# Editing an antibody Fv against a Bacillus ABC transporter permease

The target was an ABC transporter permease from Bacillus, possibly a single domain of it: MGIGVGAKQGKEMTAYEYSRDQRNYFRSLIADWQRQNALKTTSESVKQTNLDRIKMLEYMISLQKQQ

The starting Fv, with its heavy (H:) and light (L:) chains each numbered sequentially: VH: EVQLVESGGGLVQPGGSLRLSCAASGFTFSDSYMNWVRQAPGKGLEWVGEILTKAYSYTTHYAESVKGRFTISRDDSKNSLYLQMNSLKTEDTAVYYCARKAIFIPTDDDPNYGKFPWGQGTTVTVSS VL: DIVMTQTPLSLSVTPGQPASISCKSSQSLEQLRALGALNWVLQKPGQSPQRLIYETSNRDSGVPDRFSGSGSGTDFTLKISRVEAEDVGVYYCMQTLYKWTFGQGTKLEIK

Here is the predicted structure of the unmutated complex.
């Protein structure tokens, strides 16, 4: 964390649920799912599920207000 | 068939070192995130760490209880995962399992895609 | 870290009766459910762990349909509609999104 120490109570924990290491890990998953969607053999159903997961991870990454 | 076989366990004194191996077959090892999990006698499961693929420079992550003492590595040409354990403590006594993380969505017709295999485990005993 | 808390820790069931195991996370798991990161694992006596349920509710291949998983928010449930002798062992919930964490385990026994 390293920021807003006194303001980090239960509500702020929700706003800071993910660390920099966690966000970087999520970016690796996003990249992997994007790679799966680029394969000719990936069905439209799987492509849509990956897109929904990527959108969720991008949302989760964006929740971090400070690094 | 997907298989993971751990080896290298044994008896070691506190402060000692030991290197565990995990031989993988039946899946594309080089595309898989690999994990170590342990279970102390009579206790639950505890995650030890994870190593990512070459695309992510083999980045590793560790449980706080082992950080700085344990090192995960892999050799994709040998389909092998390793755990180097240094400065061993009695609380490191456990059965050690390697495990694959499935990161790709299983396809309807591929029974091995997305499988989450665990090996049989290898026992490490840290005792004076 | 995401803490996973199981209840009960021990369960004794008459054969043919249902069983239910709860897993509660320290953080909302709606994102984890959507990402397929919530799993259930069974460790039978003397064996390595084996996955039963992945992505909250999907049975692994070979898992009987008497096992079902569900959940929302922070609360997840594994149900066995009719317990059989082969179901004995320790059940763990786990999240695999980041730095895997496990519940404490629920030991299932037959009365």
């Amino acid at each position: 964390m390293g920021i807003g120490v006194g303001a980090k109570q239960g509500k702020e924990m929700t706003a800071y649920e993910y660390s920099r290491d966690q966000r970087n890990y999520f970016r690796s998953l996003i990249a992997d799912w994007q790679r799966q969607n680029a394969l000719k053999t990936t069905s439209e159903s799987v492509k849509q599920t990956n897109l929904d997961r990527i959108k969720m991870l991008e949302y989760m990454i964006s929740l971090q207000k400070q690094q | 068939e997907v298989q993971l076989v751990e080896s290298g366990g044994g008896l070691v004194q506190p402060g000692g070192s030991l290197r565990l191996s995990c031989a993988a077959s039946g899946f594309t090892f080089s595309d898989s995130y690999m994990n170590w999990v342990r279970q102390a006698p009579g206790k639950g499961l505890e995650w030890v760490g994870e190593i990512l693929t070459k695309a992510y420079s083999y980045t590793t992550h560790y449980a706080e209880s082992v950080k700085g003492r344990f090192t995960i590595s892999r050799d994709d040409s040998k389909n092998s995962l390793y755990l180097q354990m240094n400065s061993l403590k009695t609380e490191d006594t456990a059965v050690y399992y390697c495990a694959r993380k499935a990161i790709f969505i299983p396809t309807d017709d591929d029974p091995n895609y997305g499988k989450f295999p665990w090996g049989q485990g290898t026992t490490v005993t840290v005792s004076s | 870290d995401i803490v996973m808390t199981q209840t009960p820790l021990s369960l004794s069931v008459t054969p043919g009766q249902p069983a239910s195991i709860s897993c509660k996370s320290s953080q909302s798991l709606e994102q984890l459910r959507a990402l397929g990161a919530l799993n259930w694992v069974l460790q039978k006596p003397g064996q390595s762990p084996q996955r039963l349920i992945y992505e909250t509710s999907n049975r692994d291949s070979g898992v009987p349909d008497r096992f079902s998983g569900s959940g929302s928010g922070t609360d997840f449930t594994l149900k066995i509609s009719r317990v059989e002798a082969e179901d004995v062992g320790v059940y763990y919930c786990m999240q695999t999104l980041y730095k895997w964490t496990f519940g404490q385990g629920t030991k299932l026994e037959i009365k």

All structures here were predicted, and every statement about binding was computed from them rather than measured.

## The heavy-chain loops and target Asp32

The first design carried H:F104H in CDR-H3, and its predicted affinity was lower than that of the starting Fv. H:Phe104 had rested against target Asp32 and Gln36. With histidine, the antibody could not be placed reliably, so there were no new contacts to compare. A smaller, more polar ring may have covered this surface less well.

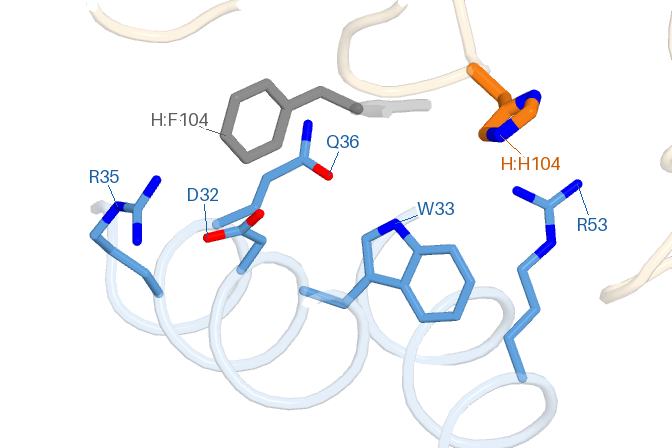
H:F104H near target Asp32 and Gln36, with the old side chain in gray, the new one in orange and target residues in blue. The close-ups each come from a single predicted structure, whose polar contacts are dashed; the text counts only contacts that most of the models share.

With H:Y33R in CDR-H1, the modelled interface improved. The tyrosine had lain against target Tyr25, Leu29 and Asp32, hydrogen bonding to Ser28 and Asp32. Arginine formed a salt bridge with Asp32, touched Ser28 and Leu29, and hydrogen bonded to Tyr25 and to both the side chain and backbone of Ser28. The antibody also shifted, letting H:Tyr56 reach target Ala31 and the backbone of Asp32. Pairing a positive charge with the aspartate probably contributed to the gain. This became the best design so far, and H:Y33R was carried forward.

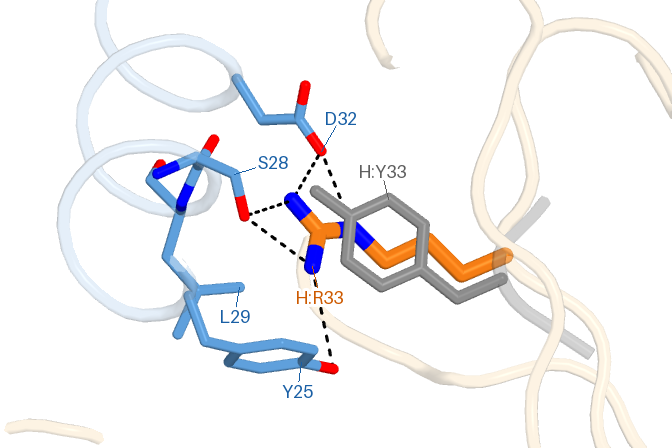
H:Y33R with target Tyr25, Ser28, Leu29 and Asp32.

Adding H:D108L in CDR-H3 was predicted to be harmful. Neither aspartate nor leucine made lasting contact with the target, so direct contacts did not explain the result. Elsewhere, H:Arg33 lost its hydrogen bond to target Tyr25, and H:Tyr56 lost its bond to the backbone of target Asp32. The edit may have acted indirectly, through the shape of the loop.

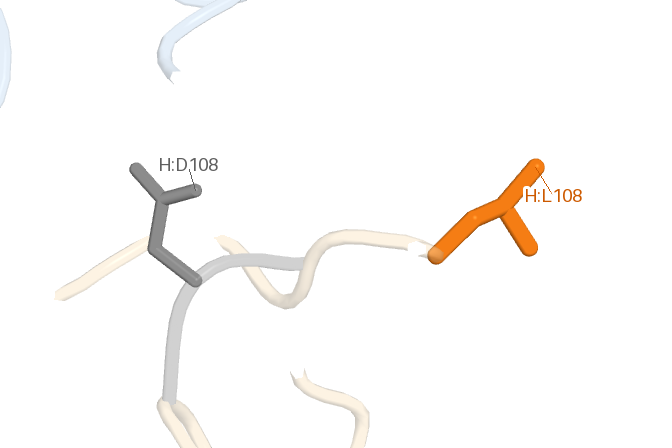
H:D108L, with no target residue near enough to be drawn.

The calculation strongly disfavored H:I103F, in the same loop. H:Ile103 had fitted against target Leu29 and Asp32 while its backbone hydrogen bonded to Trp33 and Arg53. The phenylalanine design gave no dependable binding geometry. Where the backbone approached the target so closely, there may have been too little room for a rigid ring.

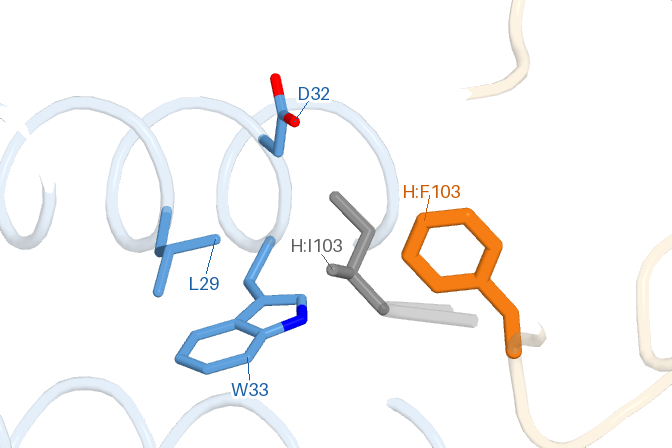
H:I103F beside target Leu29, Asp32 and Trp33.

## The light-chain loops and the helix around target Arg53

Predicted affinity fell below that of the best design so far with L:A34Q in CDR-L1. Alanine had only grazed target Arg53, and glutamine made similarly faint contact with Arg53 and Met56 as the antibody changed position. The longer, polar side chain apparently disturbed the fit without finding a hydrogen-bond partner on the target.

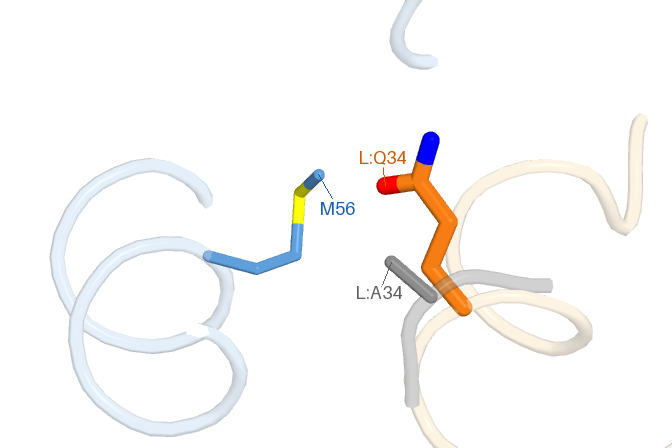
L:A34Q next to target Met56.

The modelled interface also deteriorated with L:L97S in CDR-L3. Leucine had packed against target Phe26, whereas serine merely brushed Tyr25 and Phe26. In the shifted complex, L:Leu35 picked up target Leu29, but H:Arg33 lost its hydrogen bond to target Tyr25. Serine was probably too small and polar to replace leucine against an aromatic ring.

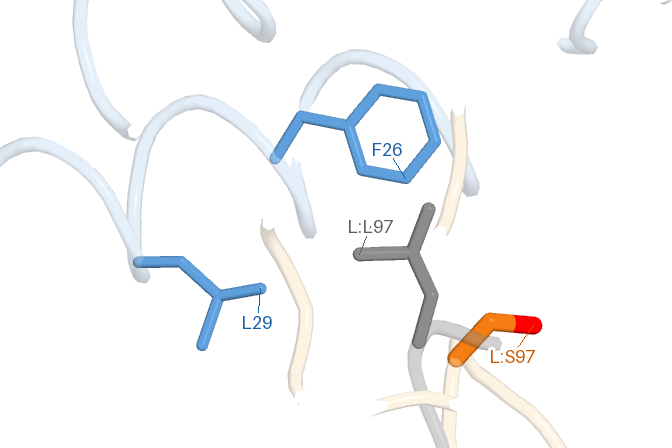
L:L97S with target Phe26 and Leu29.

Back in CDR-H3, H:I105L was predicted to be harmless, with no clear gain. Leucine lay against target Val46, Thr49 and Arg53, just as isoleucine had. Its backbone also hydrogen bonded to target Gln36, although isoleucine had made that bond in the starting design. This patch seemed to accept either shape of aliphatic side chain. The best design so far kept its isoleucine.

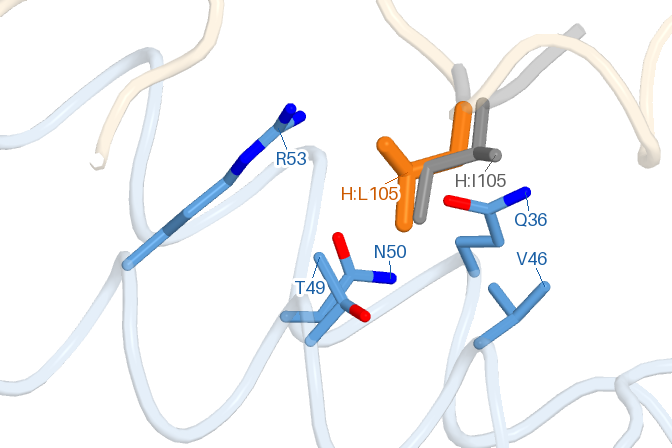
H:I105L among target Gln36, Val46, Thr49, Asn50 and Arg53.

The CDR-L1 edit L:L35D gave much lower predicted affinity. Leucine had nestled among target Trp33, Arg53, Met56 and Leu57, a largely hydrophobic cluster. Aspartate held none of these contacts, the antibody moved, and the hydrogen bond from H:Arg33 to target Tyr25 disappeared. Stripping water from a carboxylate is costly, which likely made aspartate a poor match despite the nearby positive charge of target Arg53.

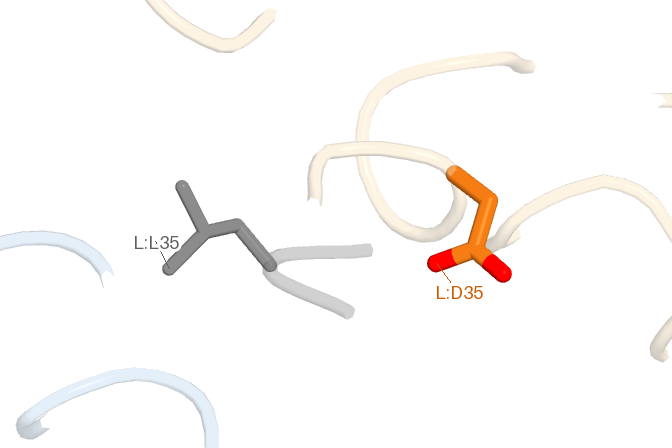
L:L35D, with no target residue within drawing range.

## The heavy chain and the target helix from Ser28 to Gln36

With H:I103Y, the modelled interface deteriorated sharply. Tyrosine kept isoleucine's contacts with target Leu29 and Asp32, added packing against Trp33 and hydrogen bonded to Asp32. However, its backbone bonded only to target Arg53 and no longer to Trp33, and H:Tyr56 lost its bond to the backbone of target Asp32. Together with the phenylalanine result, this suggested that aromatic bulk fitted poorly here, even when it brought new contacts.

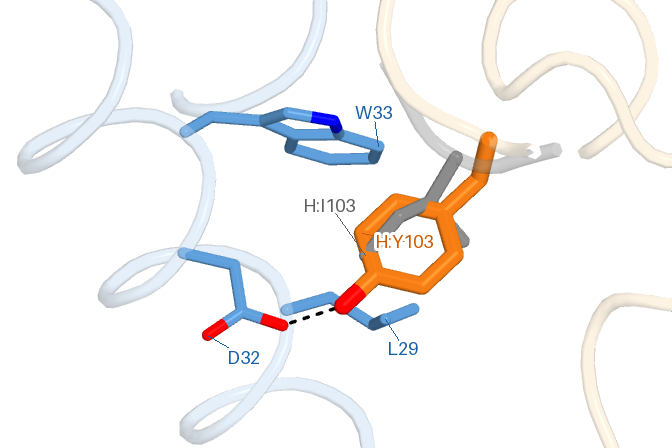
H:I103Y alongside target Leu29, Asp32 and Trp33.

In CDR-H2, H:Y56E was predicted to be very harmful. H:Tyr56 had stretched across target Ser28, Ala31 and Asp32, hydrogen bonding to the backbones of Ser28 and Asp32 and to the Asp32 side chain. No reliable complex emerged with glutamate. Losing the ring and bringing a negative charge toward the aspartate could both have contributed.

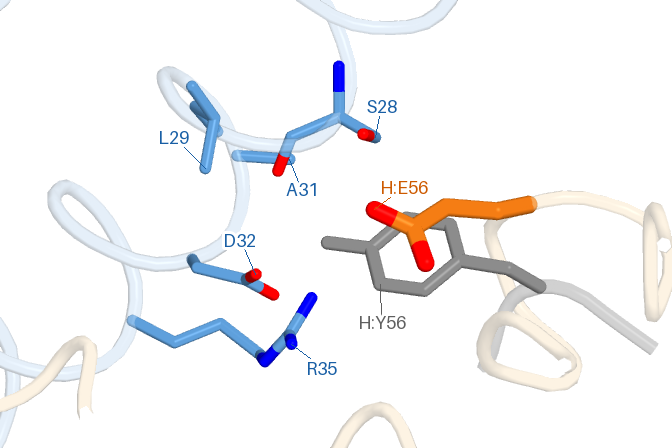
H:Y56E near target Ser28, Ala31 and Asp32.

Predicted affinity was higher with H:F116M in CDR-H3. Neither phenylalanine nor methionine touched the target consistently, and the gains appeared on the other chain. L:Gln27 formed a hydrogen bond to target Tyr18, and L:Leu35 regained a contact with target Met60 seen in the starting design. Flexible methionine may have altered how the heavy and light domains sat together, though the contacts did not establish a mechanism. The design with H:Y33R and H:F116M became the best design so far.

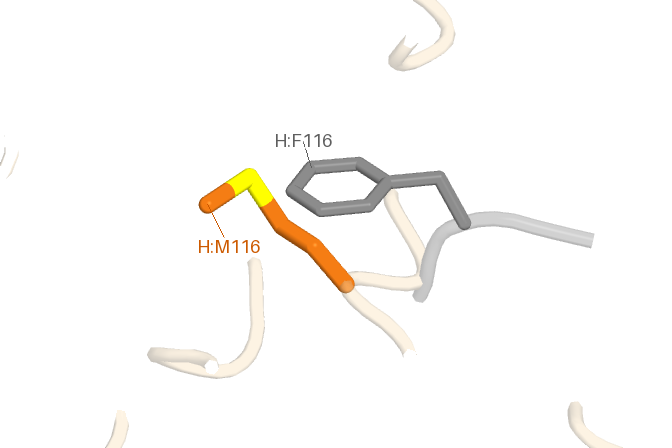
H:F116M, with no target residue close enough to appear.

On that background, H:F104I was disfavored by the calculation. Phenylalanine had covered target Asp32 and Gln36, but isoleucine made no persistent contact. Its loop neighbors lost contacts too: H:Ile105 its backbone hydrogen bond to target Gln36, H:Tyr113 its packing against the same residue, and H:Asp109 its contact with target Thr41. Since neither histidine nor isoleucine had matched phenylalanine, the position seemed to need a ring that was both broad and nonpolar.

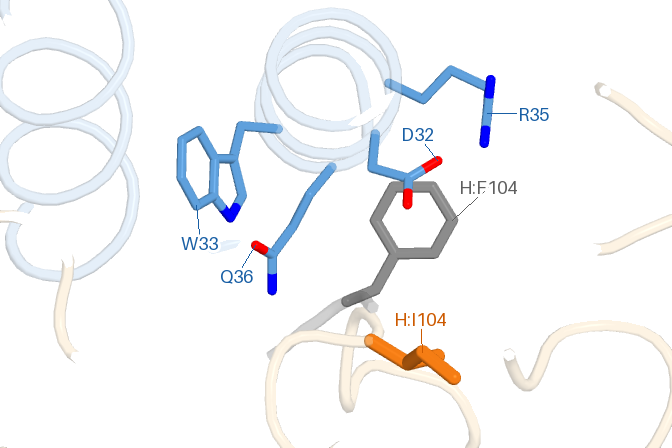
H:F104I with target Asp32, Trp33, Arg35 and Gln36.

H:R33H left predicted affinity far lower. In the best design so far, arginine had paired with target Asp32 while touching and hydrogen bonding to Ser28. The placement of the histidine design was too uncertain to interpret. Histidine is shorter than both arginine and the original tyrosine, and is mostly uncharged at neutral pH, so it probably could not span these partners or supply the salt bridge.

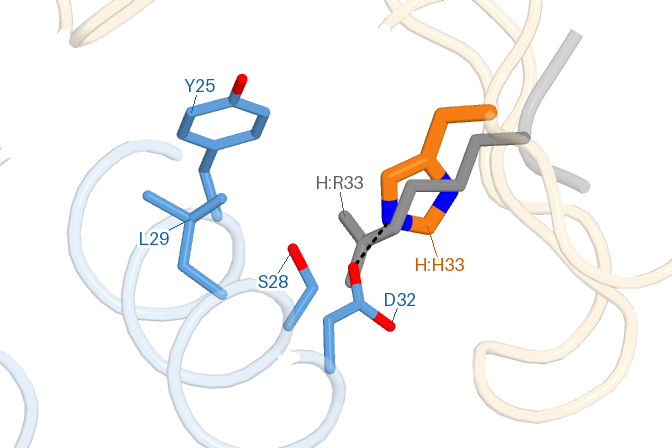
H:R33H beside target Tyr25, Ser28, Leu29 and Asp32.

## The charged side chains of CDR-H3

The modelled interface deteriorated greatly with H:D109L. Aspartate had touched target Thr41, whereas leucine settled against target Trp33 and Arg53 in a repositioned complex. Meanwhile, H:Tyr56 lost its packing against target Ala31 and Asp32 and its hydrogen bond to the Asp32 side chain. The new hydrophobic contact may have drawn the antibody away from a more valuable arrangement at CDR-H2.

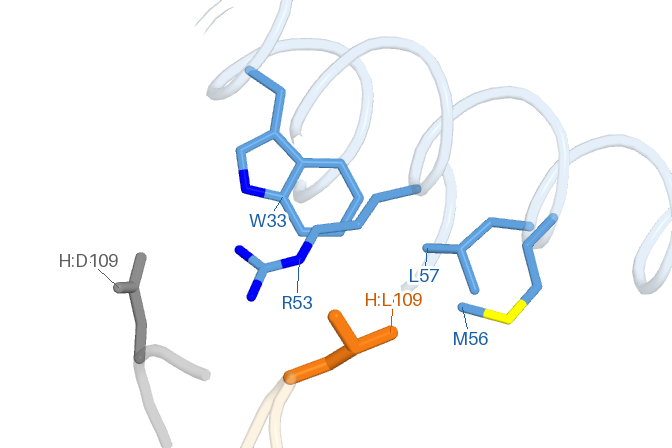
H:D109L with target Trp33, Arg53, Met56 and Leu57.

H:K101V was strongly disfavored by the calculation. Lysine had hydrogen bonded to target Tyr25, while the short, nonpolar valine had no stable contact with the target. Target Arg35 gained a salt bridge with H:Asp31 and packing from H:Phe104. However, H:Leu52 came away from target Tyr25, and H:Tyr56 lost its packing and side-chain hydrogen bond with target Asp32. Lysine's reach and polar tip probably helped hold the surrounding contacts in place.

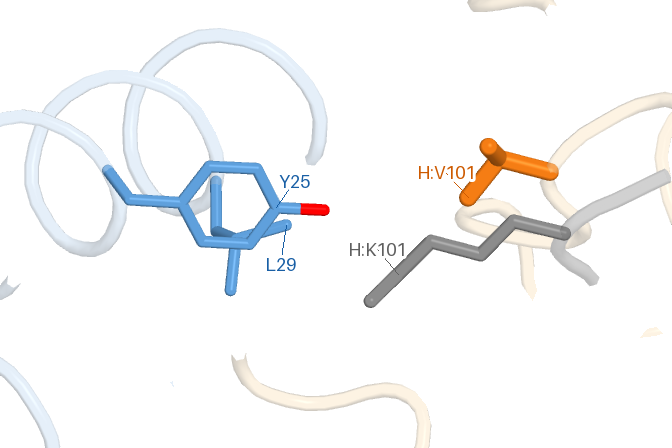
H:K101V near target Tyr25 and Leu29.

## The whole interface

The best design overall combined H:Y33R and H:F116M, and its predicted affinity was far higher than that of the starting Fv. Its interface was modelled with confidence.

Its sequence was: VH: EVQLVESGGGLVQPGGSLRLSCAASGFTFSDSRMNWVRQAPGKGLEWVGEILTKAYSYTTHYAESVKGRFTISRDDSKNSLYLQMNSLKTEDTAVYYCARKAIFIPTDDDPNYGKMPWGQGTTVTVSS VL: DIVMTQTPLSLSVTPGQPASISCKSSQSLEQLRALGALNWVLQKPGQSPQRLIYETSNRDSGVPDRFSGSGSGTDFTLKISRVEAEDVGVYYCMQTLYKWTFGQGTKLEIK

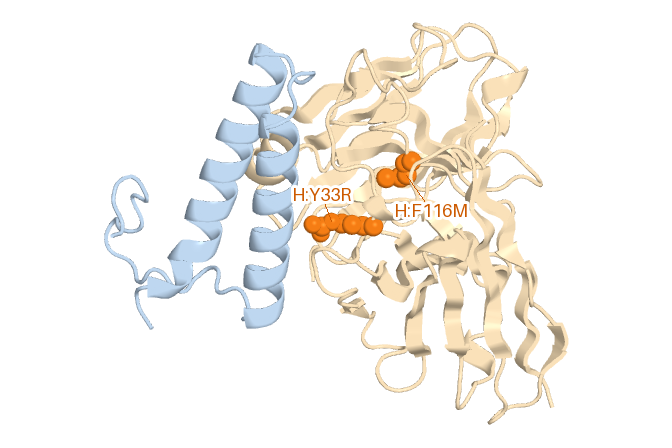
The whole final complex, with the target in pale blue, the binder in pale orange and the side chains changed by H:Y33R and H:F116M as orange spheres.

The predictions favored a binder that surrounded target Ser28 and Asp32 with a long, positive side chain at H:33 and a hydrogen-bonding aromatic ring at H:56. In CDR-H3, they preferred lysine at H:101 for target Tyr25, compact isoleucine at H:103 and phenylalanine at H:104, while H:105 accepted isoleucine or leucine. On the light chain, they favored leucine at L:35 for the cluster around target Trp33 and Met56, leucine at L:97 for target Phe26, and small alanine at L:34. Away from direct contact, methionine was preferred to phenylalanine at H:116.

By the same predictions, the changes most worth avoiding were aromatic rings at H:103, acidic side chains at H:56 or L:35, histidine at H:33, valine at H:101 and leucine in place of H:Asp109. Leucine in place of H:Asp108 was also disfavored, though less strongly. New contacts generally did not pay off in the models when they came at the expense of the existing network around target Tyr25 and Asp32.